Redesigning a minibinder against an Imm33-like domain

The target was an Imm33-like domain-containing protein from Flavobacterium, and the sequence used may represent just one domain of it. Its binding site spanned short helices, strands and loops, mixing aromatic and aliphatic side chains with many acidic ones. The binder was a helical miniprotein of 93 residues. All structures and binding outcomes here came from computational prediction, not from experiment.

Target sequence: MEWNIFEKEQKEICKKYNLEWNSVNENSMLAVNDSLFLNIEPINGLRHNRNGNIEGWYIWSGDEIPHDEENFFKSIHIYHLIDSKPEILKYLGLPVGYRFQIDSKKYEDIWFDEKVANV

Starting binder: MSVEEALRSLARLLSRLRRKIRRAEARGENADEYRELFEIAGLAMLALSQDDEFQKLIRRLQRRHRDVLREQARRFKRRYRERSGRSSDDRNQ

The two are predicted to dock like this:
Amino acid sequence: MEWNIFEKEQKEICKKYNLEWNSVNENSMLAVNDSLFLNIEPINGLRHNRNGNIEGWYIWSGDEIPHDEENFFKSIHIYHLIDSKPEILKYLGLPVGYRFQIDSKKYEDIWFDEKVANV
Amino acid sequence: MSVEEALRSLARLLSRLRRKIRRAEARGENADEYRELFEIAGLAMLALSQDDEFQKLIRRLQRRHRDVLREQARRFKRRYRERSGRSSDDRNQ
């Protein structure tokens, strides 16, 4: 199982930004939008508190403001991202309240947002 | 076929398509057909993965997400311009 490789990368991202590593369970679910599977950038994420078997991660792609938030996010098991979008997994160790925005050209923006942390 | 078997098959297909796309790009070849199949397989996987209780949580958070999503879109446009245009800034290091 490759998950240990992603956990190592998560710890390195946290170390880079002087943050505590907050593990996720690869058998848990998180939320993504359909856009994640399109070839568009940036890729965006934010982390709310965990709720049972649901990690608080919400991940989507693009720079457009969504118009239908009720159907915007859909659930997926984290381990399915290993085969489909492994490049985001290293960010899943960021603490609750953190957000990220990345592209394929080395853009990487990571920041804390109290509005995300208090959900 | 069960939903779990279908999800595993879709995961294997997505992994194979990612490799085909990377190989085509490395060779300077057109990857559009593989990207279209990747999109279709990813959307199918997402549709089969839905969880009713998680969707209820998402709906309760809808207003909070709208504000956050708008901010993130604006942040990318601002930060991307700074990355690409920063050399014209008279900033002293």

Each trial mutated the best binder so far, the incumbent, and was compared with it.

Trial 1, L14N+H65Y, was predicted to weaken binding. In binder helix 1, N14 kept leucine's contact with target S84 and added a hydrogen bond. In helix 3, H65 had hydrogen-bonded to target H48 and packed against it, Y58 and F73, whereas tyrosine kept only the H48 packing. The larger ring may have fitted poorly, though the mutations were not tested separately. The starting design remained the incumbent.

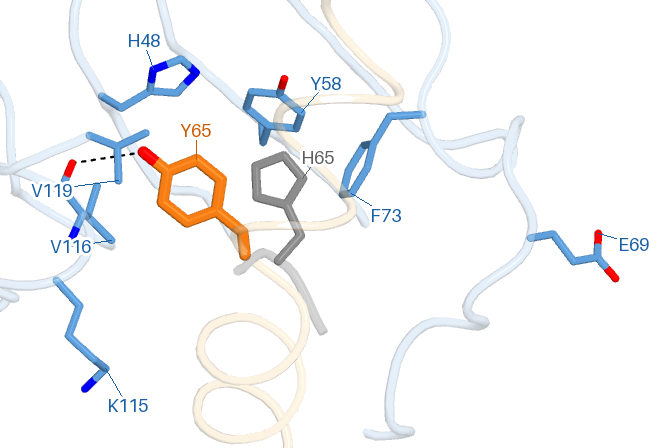
H65Y near target H48, Y58 and F73, with the old side chain in gray, the new one in orange and target residues in blue. Only one of the repeated predictions is pictured each time, with dashes for its possible hydrogen bonds; the text follows the consensus of the predictions, so the two can differ.

Trial 2, E71K, gave a better predicted binder and became the incumbent. E71, in helix 3, had formed salt bridges with target R99 and K115 but also sat near the like-charged D113. Lysine made no steady contact, and the binder shifted, gaining hydrogen bonds from its S15 to target D83 and from its E39 to the backbone of target N39. Releasing the glutamate may have relieved repulsion and let the binder settle differently.

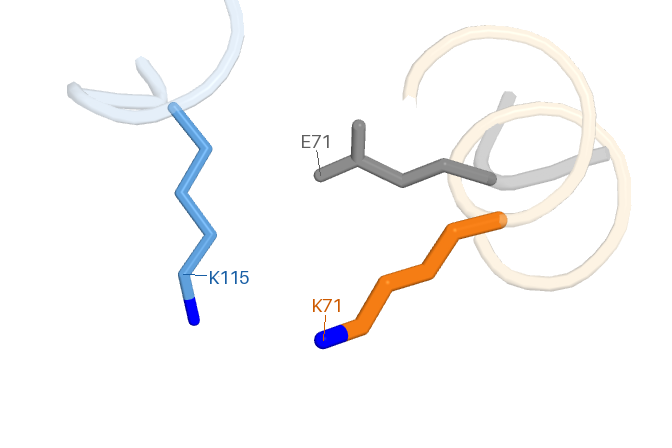
E71K near target K115, with the old binder overlaid on the new pose.

Trial 3, K71Y+R83Q, was predicted to destabilize the complex severely. Tyrosine only grazed target W111. Further along helix 3, R83 had packed on target Y107 and formed a salt bridge with D109, while glutamine just brushed Y107. The pose moved again. Losing a positive charge beside an acidic residue was a plausible cause, but the tyrosine could have contributed.

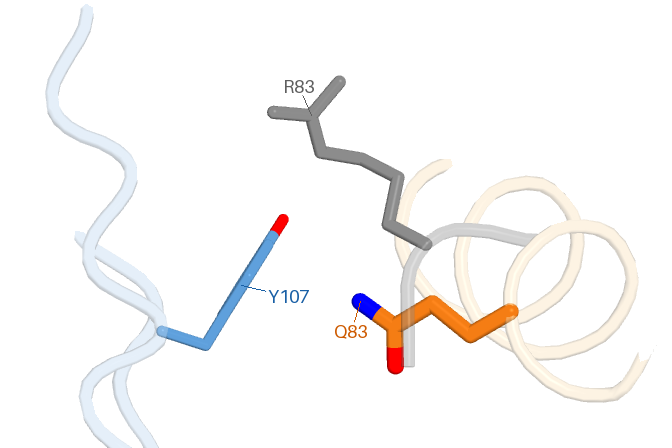
R83Q beside target Y107, with the old binder overlaid on the new pose.

Trial 4, L57Q+K77S, was predicted to strengthen binding, and both helix 3 mutations were carried forward. Glutamine lay against target I54 as leucine had, and serine gave up most of lysine's contact with target D63. Elsewhere, binder R18 gained a salt bridge with target D83, A73 reached target W60, and S88 reached target D63. The gain may have come from these wider adjustments, and neither mutation could be credited alone.

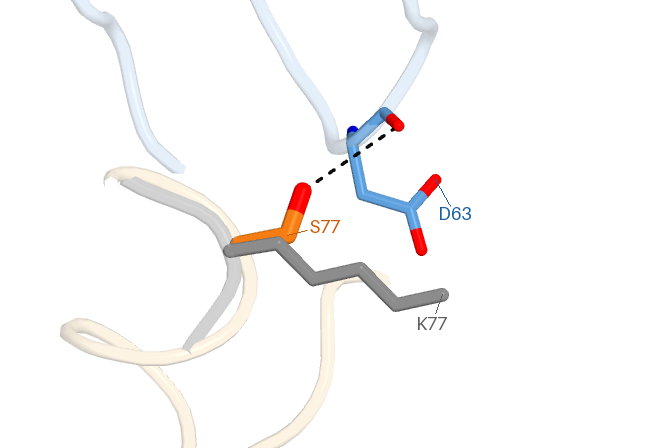
K77S beside target D63.

Trial 5, R35Q, left predicted binding about the same. The helix 2 arginine had hardly reached target N39, and glutamine packed against it. This contact apparently counted for little, and the mutation was not kept.

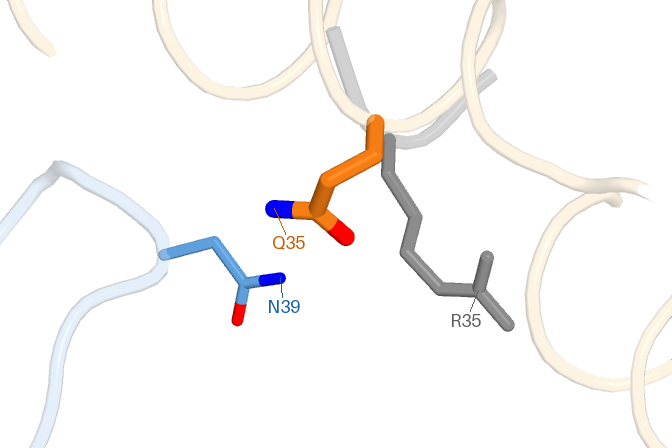
R35Q beside target N39.

Trial 6, L69M+R79K, ranked far lower. Binder L69 had rested on a hydrophobic patch of target L46, Y58 and F73, and methionine traded Y58 for I65. Lysine preserved R79's salt bridge with target D109 but lost its packing on D109 and W111, and the pose shifted. Although both helix 3 substitutions were conservative, leucine's branched shape or arginine's flat guanidinium group may have been hard to replace.

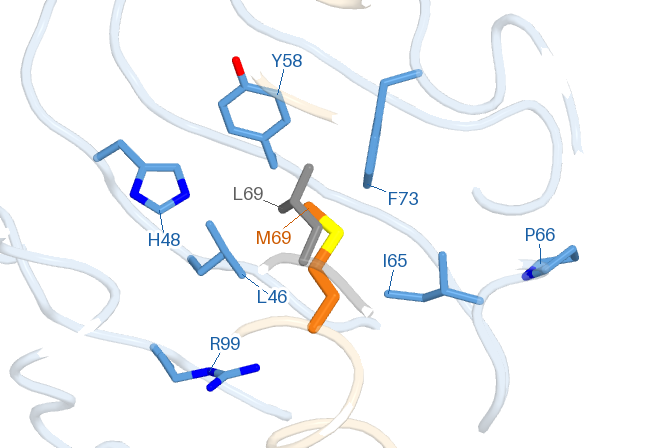
L69M among target L46, Y58, I65 and F73.

Trial 7, Y80M, was predicted to weaken binding sharply. Near the end of helix 3, Y80 had packed against target P42, Q101, D103 and Y107 and hydrogen-bonded to D103. Methionine retained only Y107, and the binder moved. This single mutation suggested that tyrosine served as an anchor, with a ring for broad packing and a hydroxyl for the carboxylate.

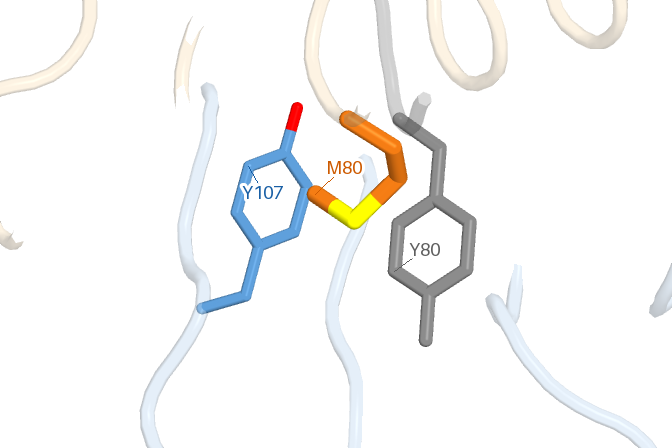
Y80M beside target Y107, with the old binder overlaid on the new pose.

Trial 8, I58V+H65V, produced a poorer predicted binder. Shortening I58 in helix 3 preserved contact with target A31 and F73 but lost I54 and S75. Valine at binder position 65 touched target L46 and Y58, giving up histidine's contacts with H48 and V119 and the hydrogen bond it now made to Y58. Either smaller side chain could have left the interface underfilled.

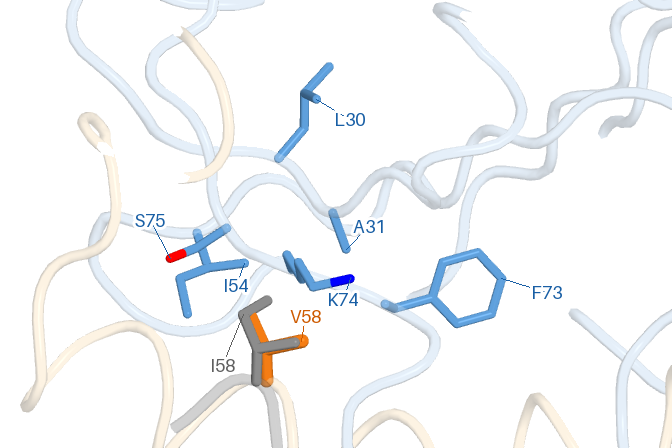
I58V among target A31, I54, F73 and S75.

Trial 9, E39M, ranked level with the incumbent and was not adopted. Methionine in helix 2 kept the packing on target L38 but lost glutamate's contact with N39, including the hydrogen bond to its backbone. Binder R18 also switched its salt bridge from target D83 to E87. Neither the hydrogen bond nor R18's particular partner seemed essential.

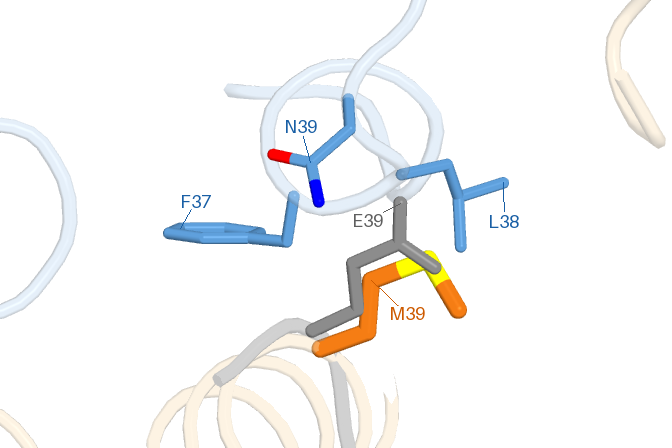
E39M near target L38 and N39.

Trial 10, G42W, was predicted to destabilize the complex greatly. Glycine in helix 2 had scarcely touched target F37, while tryptophan packed against F37, I76, H80 and S84. Meanwhile, binder L14 lost its hold on target D83 and S84. The bulky ring probably acted as a wedge where the helix needed to lie close, so its added contacts came at the expense of the surrounding fit.

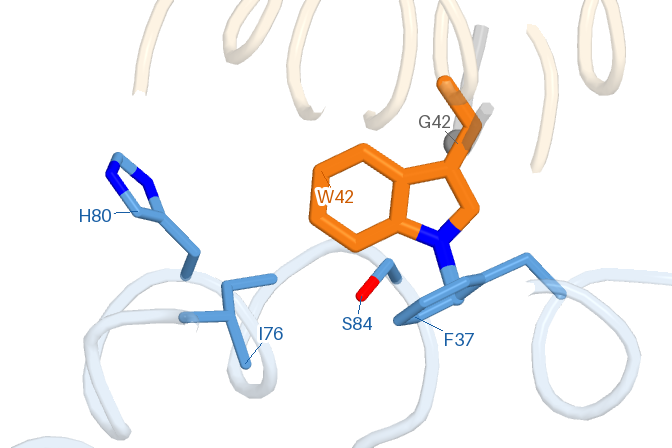
G42W among target F37, I76, H80 and S84.

Trial 11, L61Y+R63W, ranked lower. In helix 3, L61 had packed on target N51 and I54, whereas tyrosine lay against H48, Y58 and V119 and hydrogen-bonded to H48. Tryptophan gave up R63's salt bridge with target E70 and found no steady partner. The lost charge pair may have mattered, as may tyrosine's move onto the patch used by binder H65.

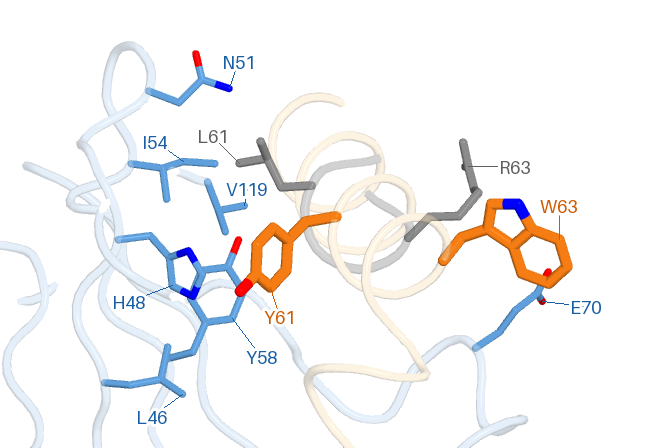
L61Y and R63W near target H48, N51, I54, Y58, E70 and V119.

Trial 12, R70Q+R75Y, made no real difference to predicted binding, and the incumbent stayed. In helix 3, glutamine exchanged R70's salt bridge with target D68 and hydrogen bond to the P66 backbone for packing on H67. Tyrosine packed on target W111, removing both R75's salt bridge with D113 and its unfavorable closeness to K115. Gains and losses may have cancelled.

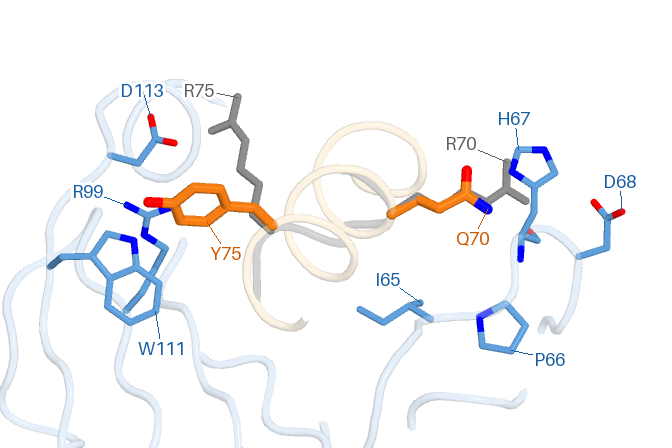
R70Q and R75Y near target P66, H67, D68, W111 and D113.

Trial 13, M45F, was an equally good predicted binder and was not carried forward. Phenylalanine in helix 2 kept methionine's contact with target H80 and added S84, while binder L7 lost contact with that same histidine. The position seemed to have room for a ring without benefiting from one.

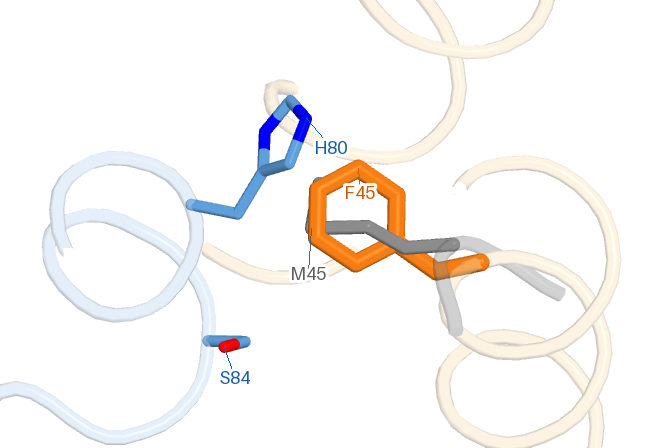
M45F beside target H80 and S84.

Trial 14, Q62D+H65F, was predicted to weaken binding. Q62, in helix 3, had hydrogen-bonded to the backbone of target E70 and F73. Aspartate, shorter and charged like that acidic loop, made no steady contact. Phenylalanine still packed on target Y58 and V119 but lost H48 and could not hydrogen-bond to Y58. Tyrosine, valine and phenylalanine had each dropped histidine's hydrogen bond in a lower-ranked design, though always alongside another mutation.

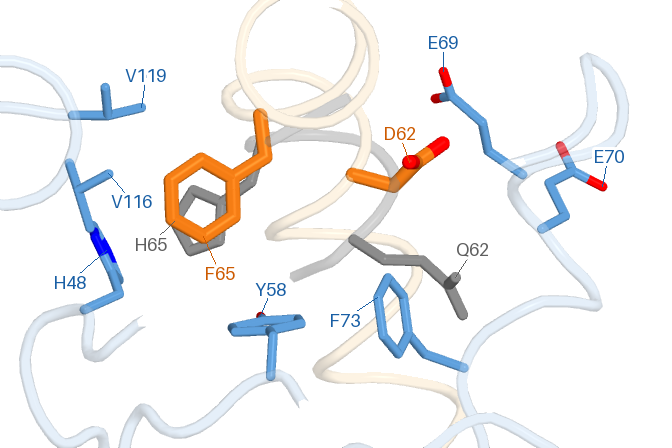
Q62D and H65F near target H48, Y58, E70, F73 and V119.

Trial 15, A11D+F54R, ranked about the same, so neither mutation was retained. Aspartate in helix 1 hydrogen-bonded to target H80, where alanine had only brushed D83. Arginine in helix 3 packed on target M29 as phenylalanine had, suggesting that this contact did not require a ring. Binder Q55 lost its hydrogen bonds to the target backbone, perhaps offsetting any gain.

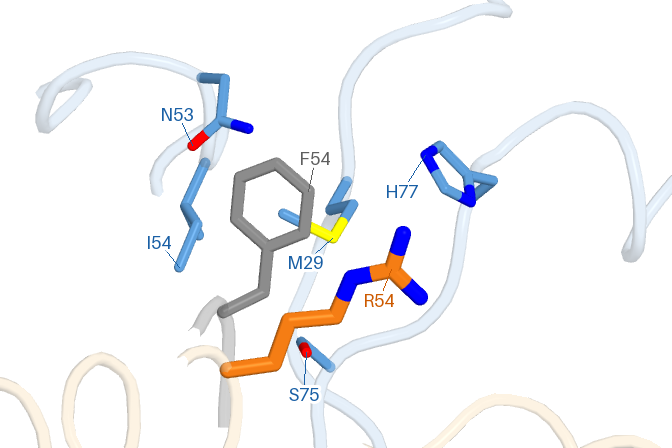
F54R near target M29, N53 and I54.

Trial 16, N92A, had no clear effect on predicted stability and was set aside. In the binder's C-terminal tail, asparagine had lacked a steady partner, while the alanine residue packed on target N39 and E41 and hydrogen-bonded to N39 through its backbone. Contacts made by a presumably flexible tail may have been worth little.

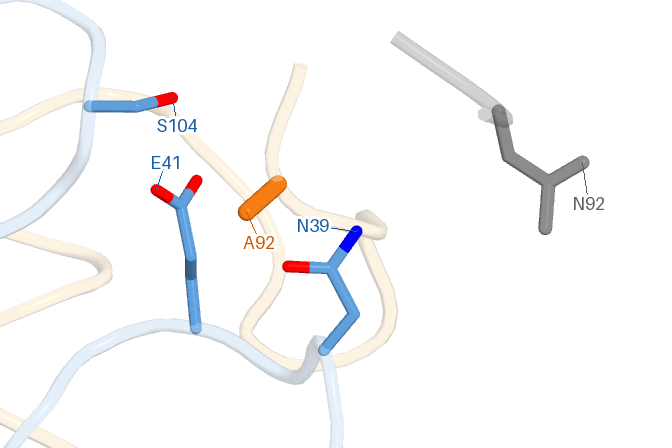
N92A near target N39 and E41, with the old binder overlaid on the new pose.

Trial 17, R74F, neither strengthened nor weakened predicted binding appreciably, leaving the incumbent in place. R74, in helix 3, had leaned on target I65, and phenylalanine made no lasting contact. That packing appeared dispensable.

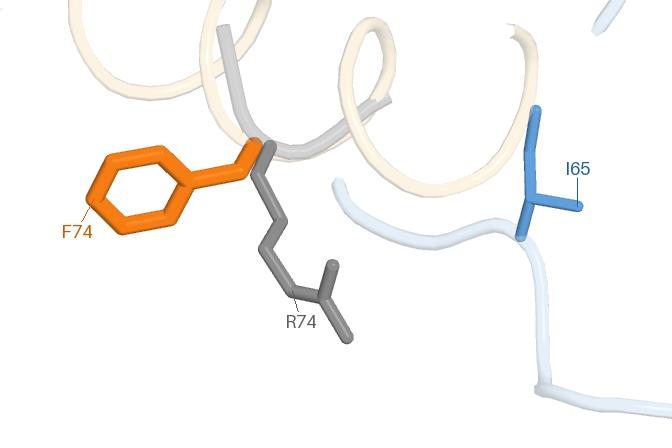
R74F near target I65.

Trial 18, L46N, was predicted to destabilize the complex. The binder's helix 2 leucine had nestled among target V32, D34, F37, K74 and I76. Asparagine hydrogen-bonded to D34 and still touched F37 and I76, but lost V32 and K74. The new bond probably could not repay the lost packing and the cost of placing a polar amide in a largely hydrophobic pocket.

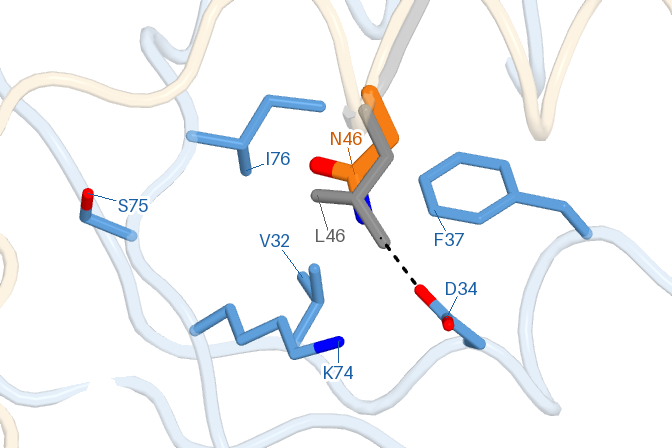
L46N among target V32, D34, F37, K74 and I76.

Trial 19, S88P, ranked about even with the incumbent and was not kept. Proline in the binder's tail maintained serine's contacts with target G62 and D63 and added P42. Binder R81 gained a salt bridge with target D63, while R86 came near the like-charged target K105, so the effects may have balanced.

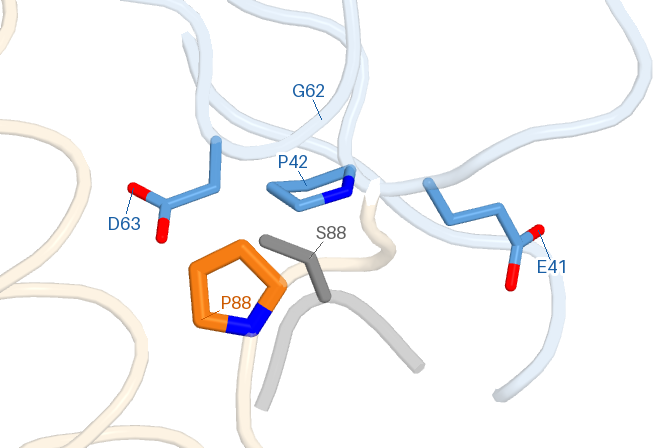
S88P near target P42, G62 and D63.

The best design overall came from trial 4 and carried L57Q+E71K+K77S. It was a far better predicted binder than the start, with a confidently modelled interface.

Final binder: MSVEEALRSLARLLSRLRRKIRRAEARGENADEYRELFEIAGLAMLALSQDDEFQKQIRRLQRRHRDVLRKQARRFSRRYRERSGRSSDDRNQ

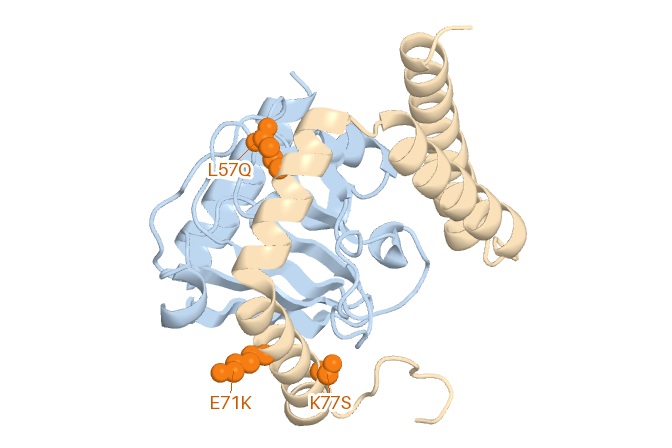
The final complex, with the target in pale blue, the binder in pale orange and side chains that differ from the start as orange spheres.

The predictions favored a binder that lay close to the target along helices 2 and 3. Single mutations gave the clearest guidance. Binder position 80 preferred tyrosine, packed by target P42 and Y107 and hydrogen-bonded to D103. Position 46 preferred hydrophobic leucine against target V32, F37 and I76, and position 42 did much better with glycine than tryptophan. At position 71, lysine beat glutamate despite making no steady contact.

Paired mutations gave less certain support for keeping hydrophobic I58 and L69 against target F73 and its neighbors, H65 hydrogen-bonded to target Y58, and Q62 reaching the target backbone. They also favored retaining binder L61, arginines at 63 and 79 facing target E70 and D109, and R83 by target Y107, with Q57 and S77 preferred as a pair. Binder positions 35, 39, 45, 74, 88 and 92 tolerated the substitutions tried without improving.

The changes to avoid, according to the predictions, were adding bulk where helix 2 approached the target, putting a polar residue in the binder's L46 pocket, and giving up a well-fitted side chain that both packed and hydrogen-bonded. Extra contacts alone did not make a better predicted binder.